The starting design was a 116-residue nanobody, modelled against a DUF2846 domain-containing protein from Dyadobacter.

Target: MKAHYLLFSLICLAAPFAGMAQVQRMAVPVVNTSYSKGDNGYFFALRDVPLSQNQFIFSADLLKKAIYVKGDRNIALSHTMTVKTAKGFDMYFSANDYNITLAIKEARAMDDQTIEYKGTLFVRHGSEKEKIAVHGFQNR

Starting nanobody: EVQLVESGGGLVQAGGSLRLFCAASGFTLSDDLIAWLRQAPGKRREWVALIDWSDKTSYADSVKDRFTISRDNAKNTVSLQMNSLKPEDTAIYFCARIMPFGRDLWGQGTQVTVSS

Predicted starting complex, target first:
């Protein structure tokens, strides 16, 4: 058995966004998100889409499972790692040929007890790379 | 042991000012998302002010331009300067470390009472 696990995982995690092309576009209408007010977890939309429209392109339960919406497809991913950075958090998710990093870099207080998070979704699928500006919130 | 402790609460007349402090032990506040919340008698707890990992600040509309949150890394504290206080600001004020993927850490609270 090789003891290269730590080196490999650190290298893979450290380089996911080098040279990524910047893509910011609205997805095809999200029809597979069945959000109910008070559902636990994380819910993120395109930055320019109001959160009140419940049109989330990325959702995650509390650090275990996530759904990424690409067009009319739902890609189920598993959480692999969360890294606390000096300027926020980077959450890592993987599935078959998808690797996604949710980088949360800003937090802003909203009404009641809701905190809006702003960040970037880095999506790698094969040789394709996307960088999507997102915002969202966590229900507690 | 990891702990947050609020201080600086008290009784003040309407129009007055008060400064609250949130001190951390066992961890460094400079790397954390810190919020002040308050709970008035018979009401739900509501957020008041927030300072994020990059020291960007935000405020509830009811306190905007009257309250200022700031971080002092040398003292490992976060403070809330409260000016032009109103009776509706009367509440227990809590300092919290908000963890997006973990459990929030709360202080025990400090009472602020604003008399007319």
């Amino acid at each position: 058995m090789k003891a290269h696990y730590l080196l490999f995982s650190l290298i893979c995690l450290a380089a996911p966004f080098a040279g990524m092309a910047q893509v910011q576009r609205m997805a095809v209408p999200v029809v597979n998100t069945s959000y109910s007010k008070g559902d636990n977890g994380y819910f993120f939309a395109l930055r320019d889409v109001p959160l009140s429209q419940n049109q989330f392109i990325f959702s995650a339960d509390l650090l275990k499972k996530a759904i990424y919406v690409k067009g009319d497809r739902n890609i189920a991913l598993s959480h692999t790692m969360t890294v606390k950075t000096a300027k926020g958090f980077d959450m890592y998710f993987s599935a078959n040929d998808y690797n996604i990093t949710l980088a949360i870099k800003e937090a802003r207080a909203m009404d009641d007890q809701t905190i809006e998070y702003k960040g970037t979704l880095f999506v790698r699928h094969g040789s394709e790379k996307e960088k999507i500006a997102v915002h969202g919130f966590q229900n507690r | 042991e990891v702990q947050l402790v609020e201080s600086g609460g008290g009784l003040v007349q309407a129009g007055g000012s008060l400064r609250l402090f949130c001190a951390a032990s066992g961890f460094t506040l400079s790397d954390d998302l810190i919020a002040w919340l308050r709970q008035a008698p018979g009401k739900r707890r509501e957020w008041v002010a927030l300072i994020d990992w990059s020291d960007k600040t935000s405020y509830a509309d009811s306190v905007k331009d009257r309250f200022t949150i700031s971080r002092d890394n040398a003292k490992n504290t976060v403070s809330l300067q409260m000016n032009s206080l109103k009776p509706e600001d009367t509440a227990i004020y809590f300092c919290a470390r908000i963890m997006p993927f973990g459990r929030d850490l709360w202080g025990q609270g400090t009472q602020v009472t604003v008399s007319s």

Residues are numbered sequentially along each chain, without an antibody numbering scheme. All structures and binding effects here are computed estimates that only experiments could confirm.

The nanobody lay across the target's strands. Its CDR2 and framework Trp47 met the stretch from Lys105 to Asp112, while CDR3 reached the target's Tyr42, Phe89 and Met91. Binder Asp32, Lys56 and Asp104 formed salt bridges with target Lys84, Glu106 and Arg140, respectively. Each new design mutated the incumbent, the best design so far, and was compared with it.

## Design 1: Pro100Tyr

There was reason to expect that Pro100Tyr would make binding much weaker. This CDR3 proline had nestled against the target's Tyr42, Phe89 and Tyr117, and with tyrosine the nanobody could not be placed reliably. A compact ring that also stiffens the loop probably suited this aromatic patch better. The incumbent stayed.

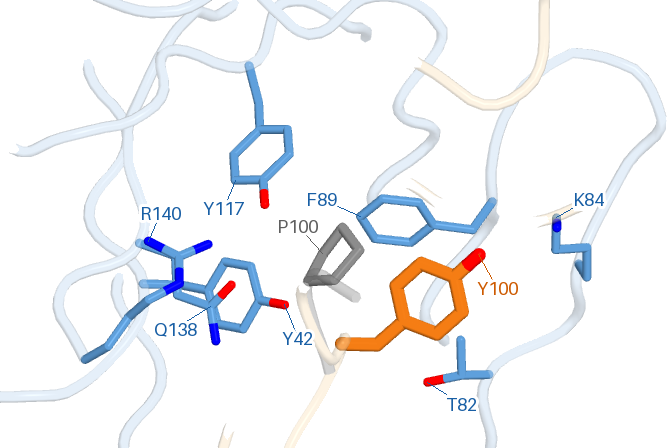
Pro100Tyr near target Tyr42, Phe89 and Tyr117, with the old side chain gray, the new one orange and target residues blue. Dashes in these pictures mark polar contacts in a single prediction; a bond that most other predictions lack is treated as absent in the text.

## Design 2: Ser54Gly

Binding-wise, the Ser54Gly variant was predicted to be improved, and it became the incumbent. The CDR2 serine had only grazed the target's Lys87 and Lys105, and glycine made no consistent contact. The contacts do not explain the gain, though glycine may have eased the loop's turn.

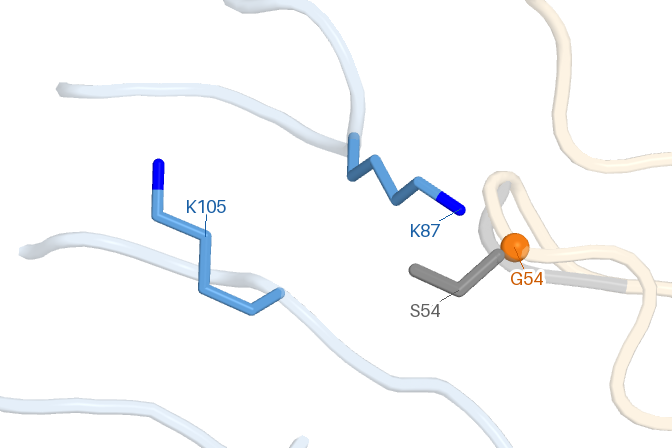
Ser54Gly beside target Lys87 and Lys105.

## Design 3: Ile98Tyr

Our calculations indicated that Ile98Tyr disfavored complex formation, so it was dropped. Like isoleucine, the CDR3 tyrosine touched target Ile115, and it also reached Arg140. However, binder Trp47 lost its hold on target Asp112 and Gln113, and binder Met99 left Phe89, suggesting that the larger ring displaced other parts of the interface.

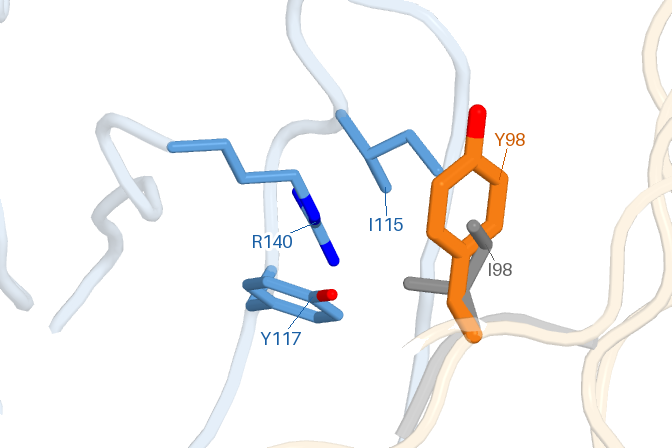
Ile98Tyr with target Ile115, Tyr117 and Arg140.

## Design 4: Asp52Leu

Asp52Leu was expected to weaken binding greatly. The CDR2 aspartate had rested against target Ala107 and hydrogen-bonded to its backbone, whereas the mutant had no dependable docked position. Leucine is similar in size but cannot make that side-chain bond, a likely cause. Asp52 was kept.

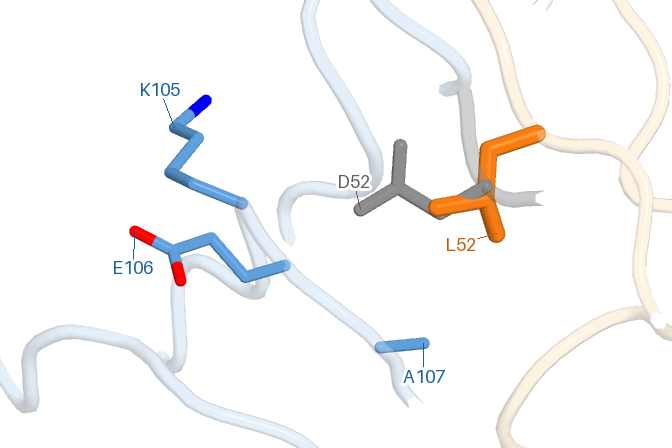
Asp52Leu beside target Lys105, Glu106 and Ala107.

## Design 5: Leu50Gly

In predicted binding, the Leu50Gly variant was improved, making it the new incumbent. Leucine's CDR2 contacts with target Ala107, Arg108 and Ile115 vanished, and the nanobody shifted. Binder Trp47 traded target Asp112 and Gln113 for packing against Arg108 and a hydrogen bond to the Ala109 backbone. The backbone of binder Met99 bonded to target Arg140, while the Asp32 salt bridge to Lys84 broke. Removing bulk apparently allowed a better overall seating.

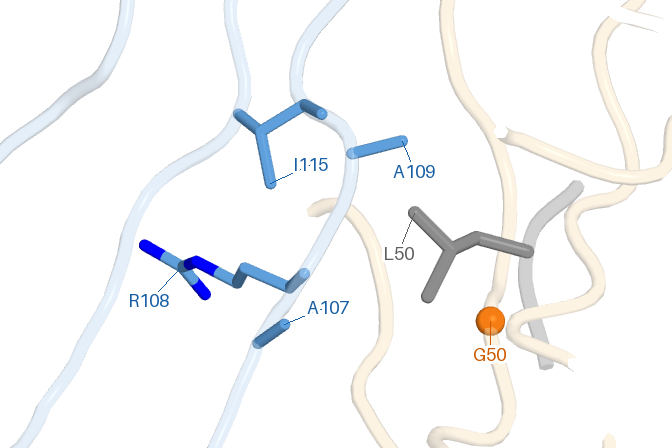
Leu50Gly facing target Ala107, Arg108, Ala109 and Ile115.

## Design 6: Lys56Tyr

The calculations indicated that Lys56Tyr strongly disfavored the complex, and the incumbent stood. Both side chains lay against target Glu106, so the contacts alone do not explain the drop. Losing a positive CDR2 charge beside that acid is a plausible reason.

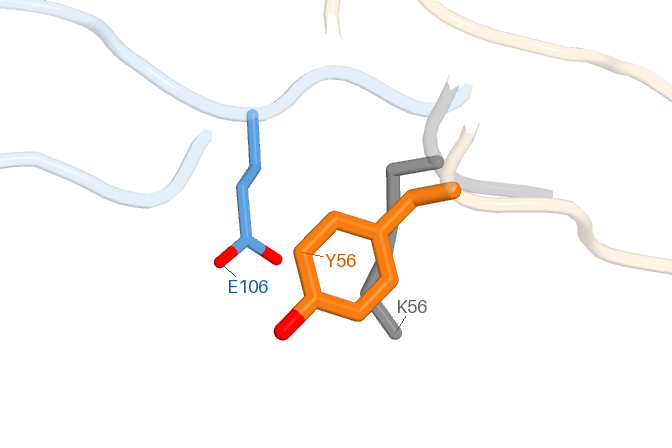
Lys56Tyr next to target Glu106.

## Design 7: Asp52Arg + Gly54Glu

There were grounds to expect far weaker binding from Asp52Arg + Gly54Glu, and neither was retained. Binder Asp52 had bonded to the target's Ala107 backbone and Gly54 had brushed Lys87; afterwards no convincing complex emerged. Losing the short hydrogen-bond acceptor could again be responsible, but the two effects cannot be separated.

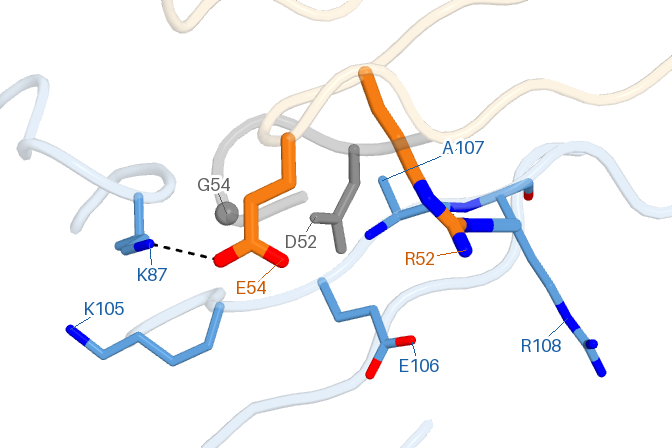
Asp52Arg + Gly54Glu near target Lys87, Lys105 and Ala107.

## Design 8: Leu33Met + Met99Glu

Binding-wise, the Leu33Met + Met99Glu variant was modelled as improved, and both mutations were carried forward. In CDR1, methionine extended leucine's contact with target Ala107 to Arg108 and Ala109. Glu99 kept the backbone hydrogen bond to target Arg140, and binder Ile98 gained contact with Ala109. A flexible chain lying along the strand, or an acid near arginine, could each have helped; neither was tested alone.

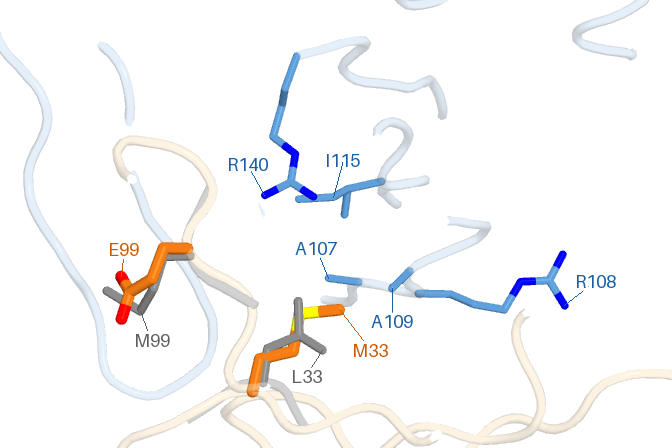
Leu33Met + Met99Glu with target Ala107, Arg108, Ala109 and Arg140.

## Design 9: Phe101Tyr

Our calculations indicated that Phe101Tyr heavily disfavored complex formation, so it was discarded. The CDR3 phenylalanine had packed among target Tyr42, Thr82, Phe89 and Met91, but tyrosine retained only Thr82. Binder Trp47 and Ile98 also lost Ala109, and gains elsewhere, including a Lys56 salt bridge to target Glu106, did not compensate. This largely hydrophobic site seemed to have no place for the added hydroxyl.

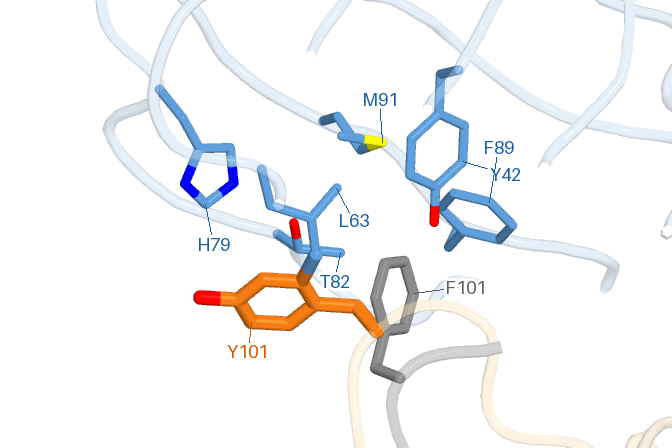
Phe101Tyr among target Tyr42, Thr82, Phe89 and Met91.

## Design 10: Trp53Ala

There was reason to expect that Trp53Ala would make binding much weaker. The CDR2 tryptophan had spread over target Lys84, Lys87, Gly88, Phe89 and Ala107, and without it the binding mode became uncertain. A methyl group presumably could not cover so broad a surface. Trp53 remained.

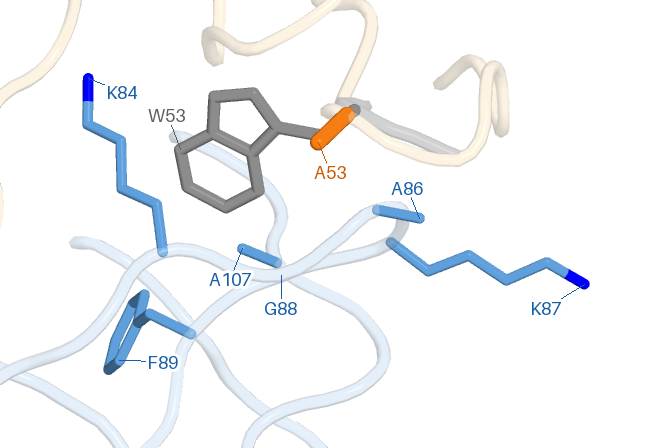
Trp53Ala facing target Lys84, Lys87, Gly88, Phe89 and Ala107.

## Design 11: Met33Leu + Asp104Leu

Predicted binding of the Met33Leu + Asp104Leu variant was severely impaired, leaving the incumbent in place. Binder Met33 had lain along target Ala107 to Ala109, and Asp104 in CDR3 had paired with Arg140. The mutant could not be docked with confidence. Earlier incumbents tolerated Leu33, which casts suspicion on the lost charge without isolating it.

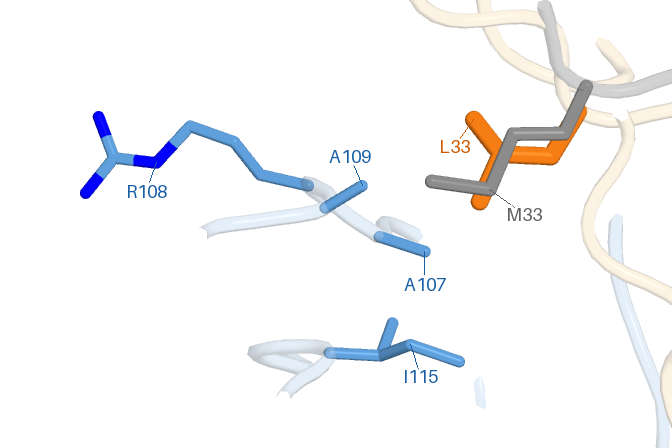
Met33Leu beside target Ala107, Arg108 and Ala109.

## Design 12: Lys56Arg + Asp104Tyr

By our calculations, Lys56Arg + Asp104Tyr strongly disfavored the complex and was set aside. Binder Lys56 had touched target Glu106, but the mutant had no reliable placement. Arginine preserves that positive charge, whereas tyrosine cannot replace Asp104's salt bridge to target Arg140. The latter is the likelier culprit, although either could have contributed.

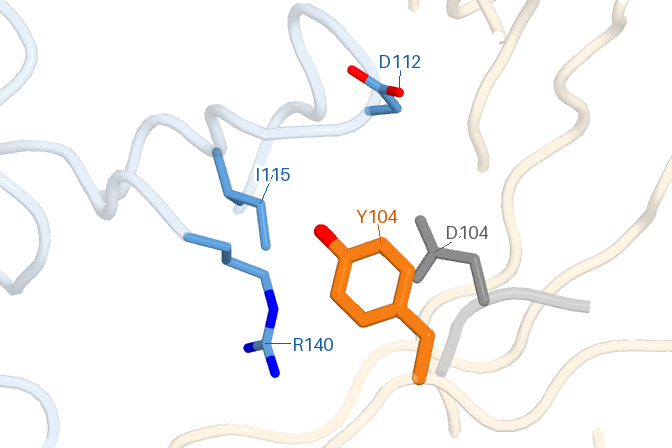
Asp104Tyr near target Asp112, Ile115 and Arg140.

## Design 13: Ser58Asp + Phe101Tyr

Ser58Asp + Phe101Tyr was expected to make binding far weaker, and the incumbent stayed. Ser58 in CDR2 had touched target Arg108, and Phe101 had occupied the site by Tyr42 and Met91; the mutant's position was unresolved. An acid beside arginine looks attractive, but Phe101Tyr alone had already fared badly, so Ser58Asp's own effect remained unknown.

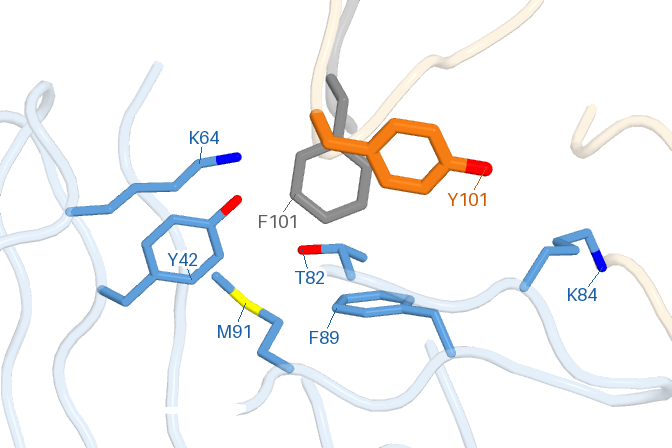
Phe101Tyr near target Tyr42, Thr82, Phe89 and Met91.

## Design 14: Phe101Trp

Binding-wise, the Phe101Trp variant was computed to be greatly impaired and was not kept. Tryptophan held target Thr82 and Phe89 but lost Tyr42 and Met91. Binder Trp47 also parted from target Met110, and Ile98 from Ala109. Together with tyrosine, this suggested a site that fits phenylalanine with little room to spare.

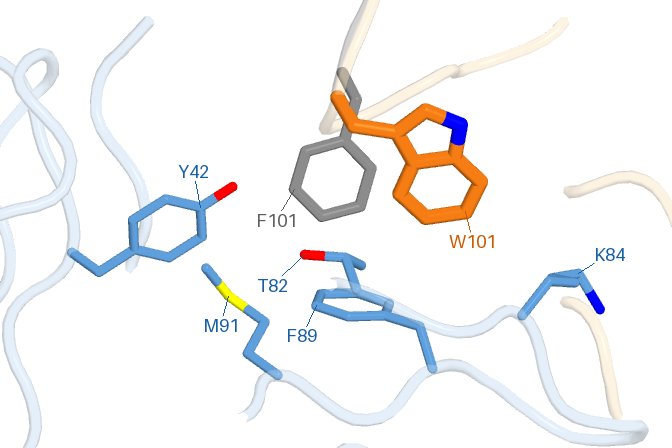
Phe101Trp among target Tyr42, Thr82, Phe89 and Met91.

## Design 15: Met33Arg

Our calculations indicated that Met33Arg strongly disfavored complex formation, so methionine stayed. It had lain against target Ala107, Arg108 and Ala109, while arginine yielded no trustworthy arrangement. Placing a positive charge against two alanines, next to another arginine, was probably costly.

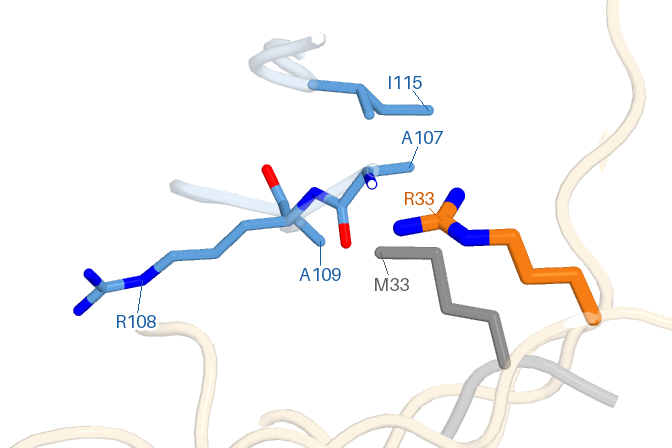
Met33Arg facing target Ala107, Arg108 and Ala109.

## What the predictions favor

The best overall was design 8, carrying Leu33Met + Leu50Gly + Ser54Gly + Met99Glu. Its predicted binding was far better than the starting nanobody's, with moderate confidence in the modelled interface.

Final nanobody: EVQLVESGGGLVQAGGSLRLFCAASGFTLSDDMIAWLRQAPGKRREWVAGIDWGDKTSYADSVKDRFTISRDNAKNTVSLQMNSLKPEDTAIYFCARIEPFGRDLWGQGTQVTVSS

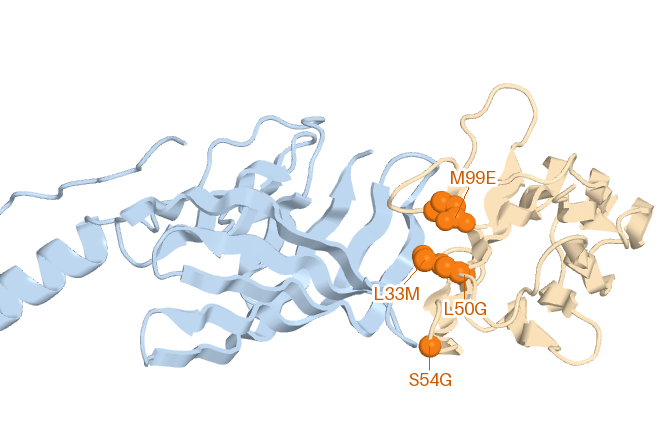
The final complex, with the target pale blue, the binder pale orange and side chains that differ from the start as orange spheres.

The predictions favor covering the target's hydrophobic surface around Phe89 with closely fitted rings: binder Trp53, Pro100 and Phe101. Along target Ala107 to Ala109, they favor a short hydrogen-bond acceptor at binder position 52 and an uncharged chain such as methionine at 33, with Trp47 alongside and Ile98 against target Ile115. Glycine is preferred at 50 and 54.

They also favor a positive residue at 56 near target Glu106 and, more tentatively, acids at 99 and 104 near Arg140, since these were only changed in pairs. They argue against larger aromatics at 98, 100 or 101, shrinking Trp53, replacing Asp52 with leucine, and putting arginine at 33.